Editing a minibinder against a HigB family toxin

The target was a bacterial HigB family toxin from a type II toxin-antitoxin system.

Target sequence: MRIISKKRLREFWENHPEAKEPLLAWYRITEKARWQNLADTRKDFSHADSVGVCTVFNIKGNHYRLITSIRYLTQTVYILYVLTHAEYDKERWKSDCDC

Starting binder sequence: QEPELTDEQRDRFIAILKNAADRNDMAVPVKYLRDPELRGLFLQAAVDFHGEYPDDPKARKQVRQVRDRADEIVLAQ

This is the structural model for those sequences.
């Protein structure tokens, strides 16, 4: 799938070095993937969760959350946020998910 | 690899997005979304624009409209 963009992942791991290899692993799988729906996404990432119009991934267990918008018809994944567990729990990201 | 925004392109596109959001007007953003060479860069800038104005509902609405319109343009081609 097209990912917009790897730069947001890189900017996060430059400040969180432990996130680098987990985010790159996510990126490599997602770049090659052709998900048609959430069920396909969950075949690659079993804990992926739909929250409104967003899809949330766990990165390095529960340490990080990757908030995305997946456009299945155009095969595009937008990187909205990369969050620590503490930032995720504040729920400020939900305003971009229509929930 | 997806081409990356330059700092100059990013600043220019964010200014366009901010003005369009304040005016509730998609006319200028649509011009960039119709250009297949600039569409991806403009969409990257839209994600950055959202991050700079996280509490602005006009910015949030504009970014959502930009993504939806990009899909419509691509699917019509």

All structures and binding effects described here were computed, and none was measured.

Round 1 put methionine in place of the binder's Arg67, which lay in helix 4 against the target's Tyr78 and near its Arg71. The predicted effect on binding was strongly favorable, and this design became the template for further edits. Met67 kept the Tyr78 contact, while the binder's Val47 gained contact with Tyr78 and its His50 with the target's Leu80. Removing a positive charge beside Arg71 probably relieved repulsion, and methionine still offered a greasy chain to the aromatic ring.

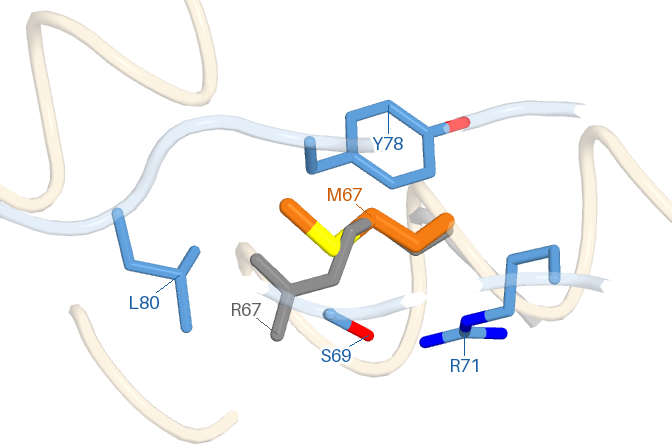
Methionine (orange) in place of Arg67 (gray), with the target's Ser69, Arg71, Tyr78 and Leu80 in blue. These views use one predicted model apiece and draw its polar contacts as dashes; only those that persist from model to model count as bonds in the text.

Round 2 tried phenylalanine in place of Leu43, a helix 3 residue resting on the target's Ile4 and Tyr78. Predicted binding went down relative to the template. The ring reached the target's Ile79 and Leu80 as well, but the binder shifted and its Val47 left Tyr78. The extra bulk may have displaced its neighbors, so touching more did not mean fitting better.

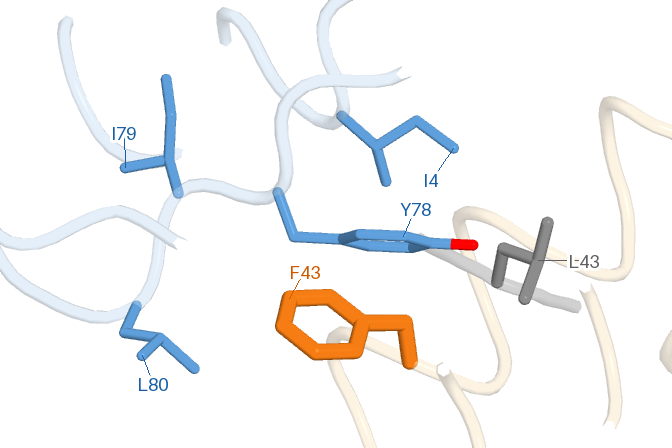
Phenylalanine in place of Leu43, with the target's Ile4, Tyr78, Ile79 and Leu80.

Round 3 combined glycine in place of Glu4, a loop residue paired with the target's Arg10, and glutamate in place of Leu75, which sat in helix 4 against the target's Leu73 and Thr74. The binder showed a predicted loss in affinity. Gly4 made no lasting contact, and Glu75 only grazed Leu73. Losing either the salt bridge or the nonpolar packing could explain the decline.

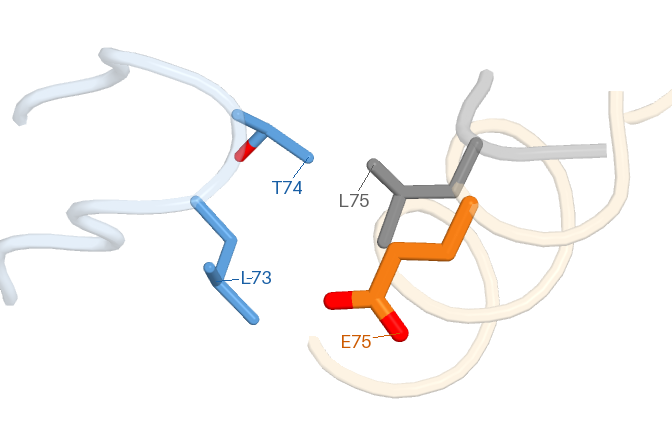
Glutamate in place of Leu75, with the target's Leu73 and Thr74.

Round 4 placed alanine in place of the binder's Arg69, a helix 4 residue with no stable target contact. The modelled hold was neither tighter nor looser, and the template stayed. Alanine also made no contact, suggesting that this position contributed little.

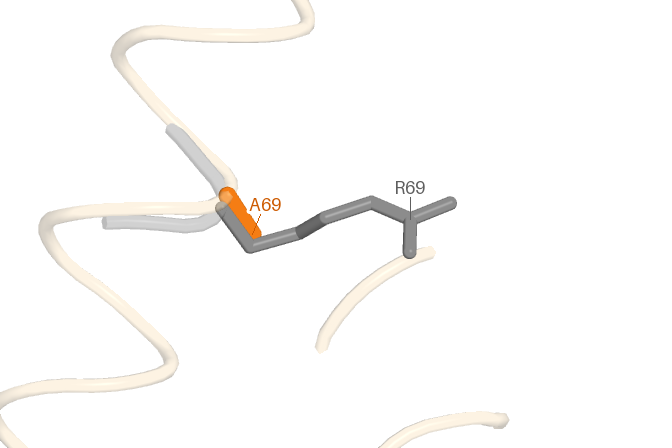
Alanine in place of Arg69, with no target residue near enough to draw.

Round 5 introduced alanine in place of Gly51, which had no steady contact from helix 3, and histidine in place of Pro54, a loop residue brushing the target's Tyr81 and Ser95. The target was predicted to be engaged better, and both edits entered the template. Ala51 settled against the target's Arg8 and His54 against Tyr81. The binder's Val47 gained a backbone hydrogen bond to Arg8, and its Asp48 switched its salt bridge from Arg8 to Lys7. Alanine may have steadied the helix while histidine supplied a ring for packing, but their contributions were not separated.

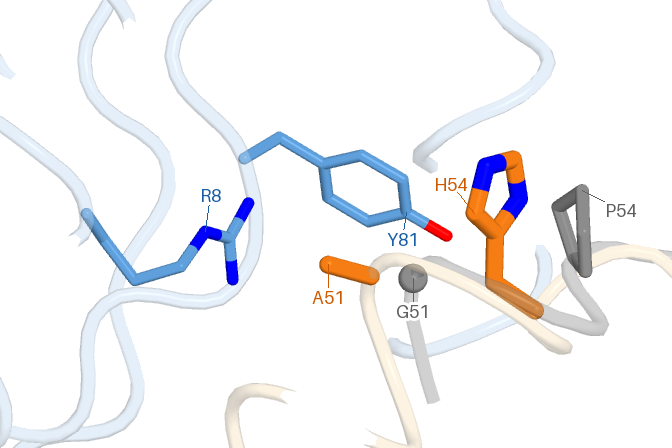
Histidine in place of Pro54 and alanine in place of Gly51, with the target's Arg8 and Tyr81.

Round 6 used lysine in place of Arg12, which made no steady contact from helix 1, and alanine in place of Asp48, which lay in helix 3 near the target's Lys7 and Glu11. This binder was expected to bind about as avidly as the template and was not kept. Neither new residue held on to the target. Losing attraction to Lys7 may have been offset by losing repulsion from Glu11, and the binder's Asp7 also picked up Lys7.

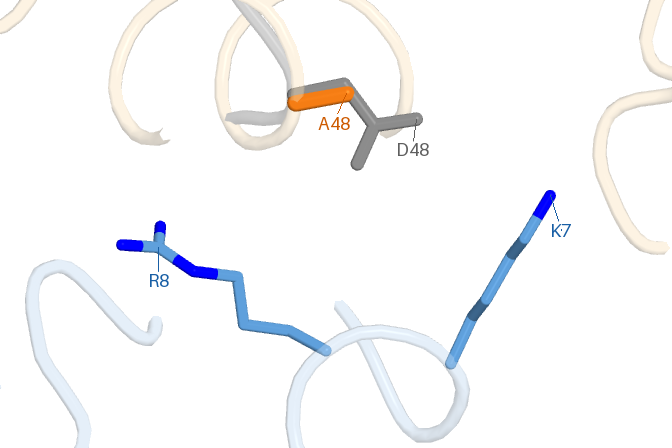
Alanine in place of Asp48, with the target's Lys7 and Arg8.

Round 7 tested alanine in place of Gly40 in helix 3 and isoleucine in place of Ala70 in helix 4, where the old residues skimmed the target's Arg2 and Tyr78, respectively. The computed verdict was strongly unfavorable. Ala40 still skimmed Arg2, Ile70 made no steady contact, and the binder's Glu2 and Glu4 lost their salt bridges. Added bulk may have disturbed the binder's own packing, though the contacts left the cause unclear.

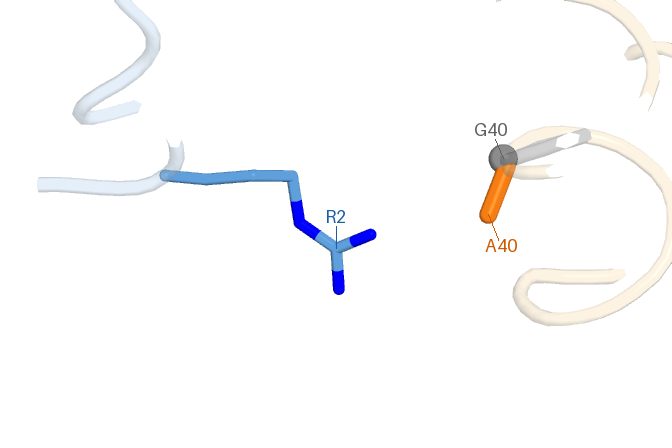
Alanine in place of Gly40, with the target's Arg2.

Round 8 brought leucine in place of Arg64 and glutamine in place of Asp71, both in helix 4. Arg64, though near the target's Arg71, had bonded to the Asp96 backbone and paired with Asp98, while Asp71 had paired with Arg71 and hydrogen-bonded to Thr74. Predicted binding fell sharply. Leu64 made only glancing contacts, and Gln71 lay against the target without those polar bonds. Stripping complementary charges was the likely cost, although neither edit could be blamed alone.

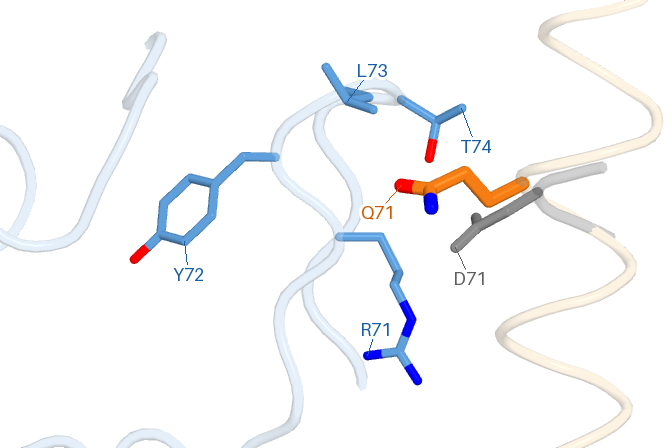
Glutamine in place of Asp71, with the target's Arg71, Tyr72, Leu73 and Thr74.

Round 9 installed tyrosine in place of both Arg64, the partner of the target's Asp98, and His50. From helix 3, His50 had nestled against the target's Leu80, Tyr81 and Asp96, hydrogen-bonding to Asp96 and the Leu80 backbone. A large loss in affinity was predicted. Both tyrosines packed against the target and bonded to the Asp96 backbone, but the Leu80 bond and Asp98 salt bridge disappeared. Larger rings apparently could not make up for those specific pairings.

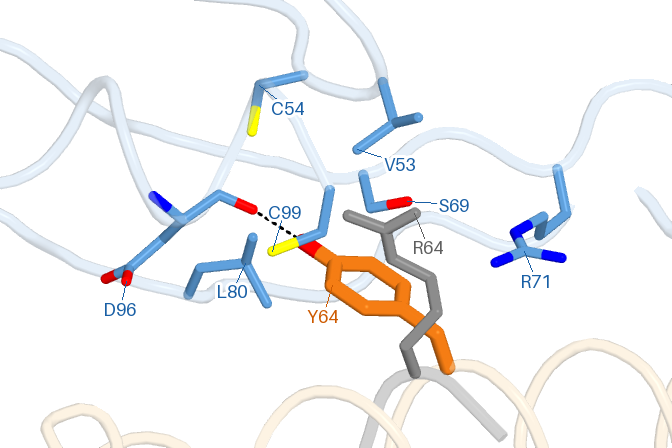
Tyrosine in place of Arg64, with target residues including Val53, Asp96 and Cys99.

Round 10 paired methionine in place of Leu43, which touched the target's Ile4 and Tyr78, with phenylalanine in place of His50, the hydrogen-bonding partner of Leu80 and Asp96. The predicted hold was much looser. Both new residues kept their packing partners, but Phe50 had no ring nitrogens to form hydrogen bonds. That made position 50 the likelier cause, without clearing Met43.

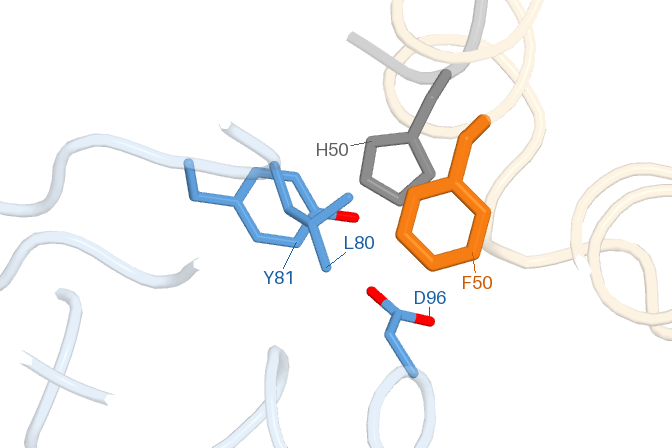
Phenylalanine in place of His50, with the target's Leu80, Tyr81 and Asp96.

Round 11 set asparagine in place of Arg60, which stretched from helix 4 along the target's Ser95 and Asp96. The target was engaged far worse in the prediction. Asn60 hydrogen-bonded to Asp96 but no longer lay along Ser95, and the binder's Val47 and His50 lost their bonds to Arg8 and Leu80. A long, positive side chain seemed to suit this acidic stretch better.

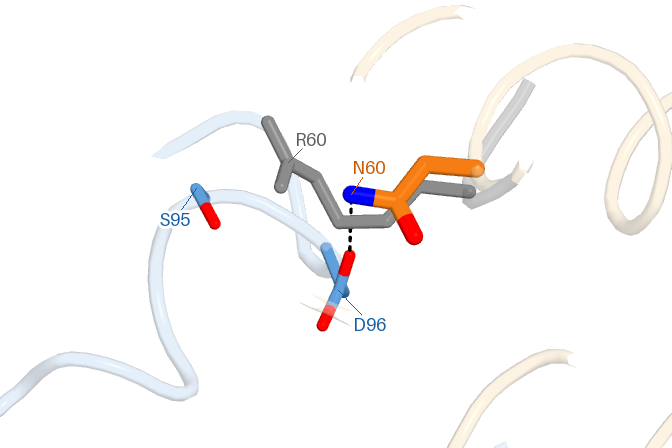
Asparagine in place of Arg60, with the target's Ser95 and Asp96.

Round 12 tried alanine in place of the same Arg60, the neighbor of the target's Ser95 and Asp96. The binder was expected to bind less avidly, though the drop was smaller than with asparagine. Ala60 scarcely reached Asp96. Both replacements gave up length and charge, and alanine's greater liking for helices may have softened the loss.

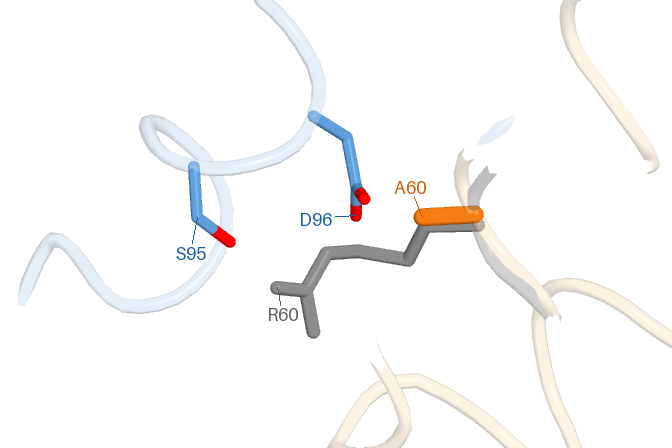
Alanine in place of Arg60, with the target's Ser95 and Asp96.

Round 13 examined histidine in place of Met67, which now rested on the target's Ser69 and Tyr78. The prediction was strongly unfavorable for binding. His67 kept Tyr78 but lost Ser69, and the binder's His50 lost its bond to Leu80. Together with round 1, this suggested that the site preferred a flexible, nonpolar chain to a charged one or a polar ring.

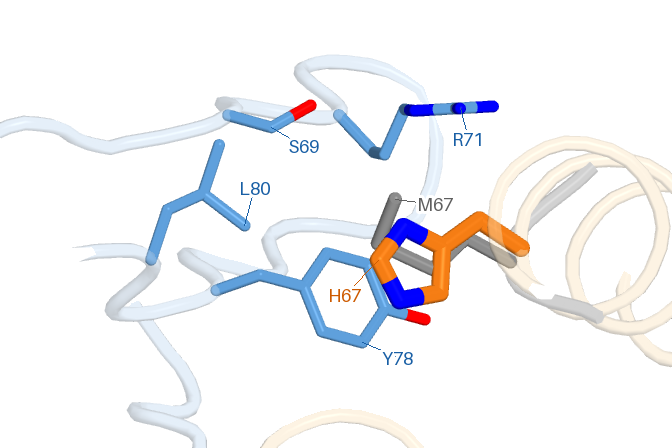
Histidine in place of Met67, with the target's Ser69, Arg71, Tyr78 and Leu80.

Round 14 joined aspartate in place of Glu2, a loop residue paired with the target's Arg2, and valine in place of Arg64, which bonded to Asp96 and Asp98. Modelled binding went down. Asp2 preserved its salt bridge, whereas Val64 lost steady contact with the target. Every design lacking Arg64 had fared worse, which pointed to that residue, although each carried a second edit.

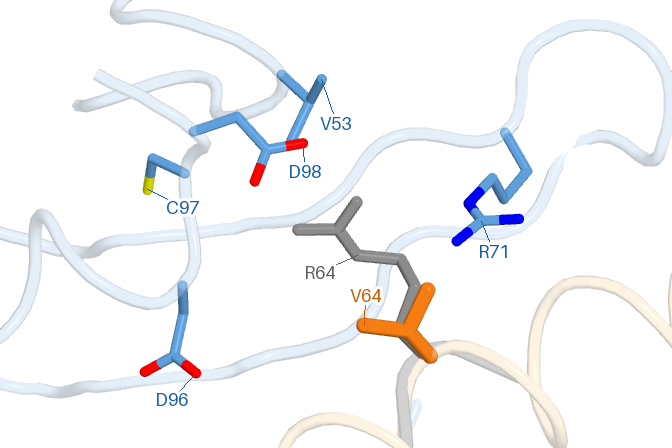
Valine in place of Arg64, with the target's Val53, Arg71, Asp96, Cys97 and Asp98.

Round 15 isolated alanine in place of Asp48, the residue near the target's Lys7 and Glu11. Predicted affinity was on a par with the template, which was retained. Ala48 made no steady contact, so the Lys7 salt bridge appeared dispensable, perhaps because Glu11 had been cancelling its benefit.

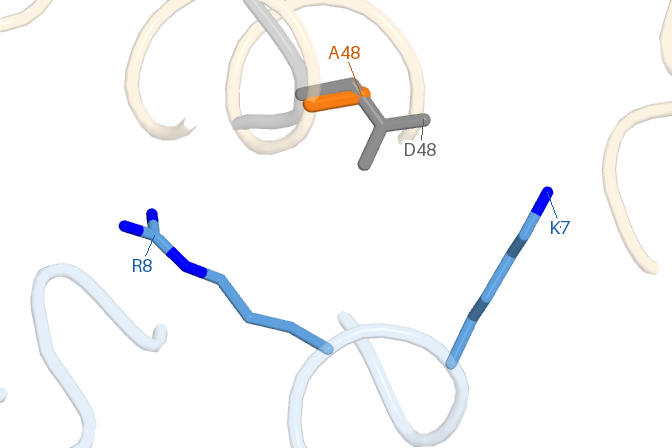
Alanine in place of Asp48, with the target's Lys7 and Arg8.

Round 16 put leucine in place of Gly40, which lay just within reach of the target's Arg2. The computed hold was about unchanged, and the edit was dropped. Leu40 packed against the target's Arg2 and Ile4, but the binder's Glu2 lost its salt bridge to Arg2, possibly an even trade. This tolerance of bulk cast suspicion on Ile70 in round 7.

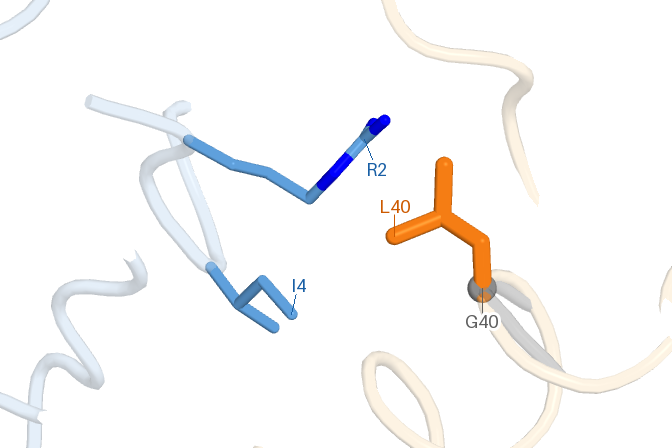
Leucine in place of Gly40, with the target's Arg2 and Ile4.

Round 17 used glutamine in place of both Gly40, beside the target's Arg2, and Asp48, beside its Lys7 and Glu11. The target was predicted to be engaged as well as before, and the template stood. Gln40 hydrogen-bonded to Arg2, while Gln48 only brushed its surroundings. Both positions again seemed permissive.

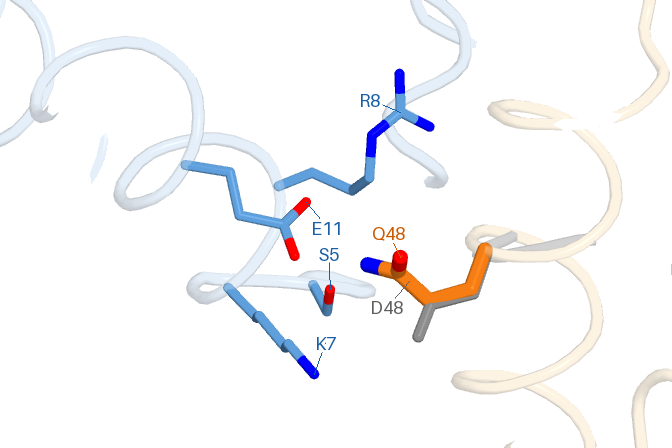
Glutamine in place of Asp48, with the target's Ser5, Lys7, Arg8 and Glu11.

The best design was the template from round 5, carrying Ala51, His54 and Met67. It was predicted to bind far better than the starting binder, with a confidently modelled interface.

Final binder sequence: QEPELTDEQRDRFIAILKNAADRNDMAVPVKYLRDPELRGLFLQAAVDFHAEYHDDPKARKQVRQVMDRADEIVLAQ

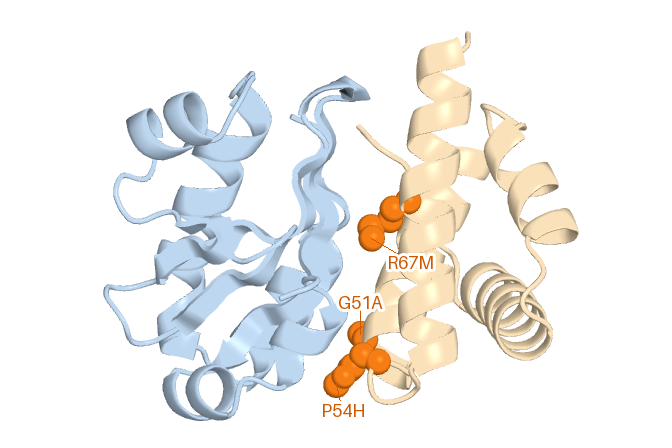
The final complex, with the target pale blue, the binder pale orange and the side chains changed from the start as orange spheres.

The predictions favored a binder that met this target mainly through helices 3 and 4. Around the target's Ile4 and Tyr78, they favored moderately sized nonpolar side chains, namely Leu43 and Met67, with Val47 alongside. The target's acidic end, around Asp96 and Asp98, suited the long, positive Arg60 and probably Arg64, along with a hydrogen-bonding His50. Ala51 and His54 were favored as a pair against Arg8 and Tyr81.

On weaker evidence from combined edits, the predictions also favored keeping the binder's Asp71 opposite the target's Arg71, Glu4 opposite Arg10, Leu75 against Leu73, and a small residue at 70. Binder positions 12, 40, 48 and 69 tolerated change without predicted gain. They argued against phenylalanine at 43, arginine or histidine at 67, short neutral side chains at 60, and probably larger rings at 50.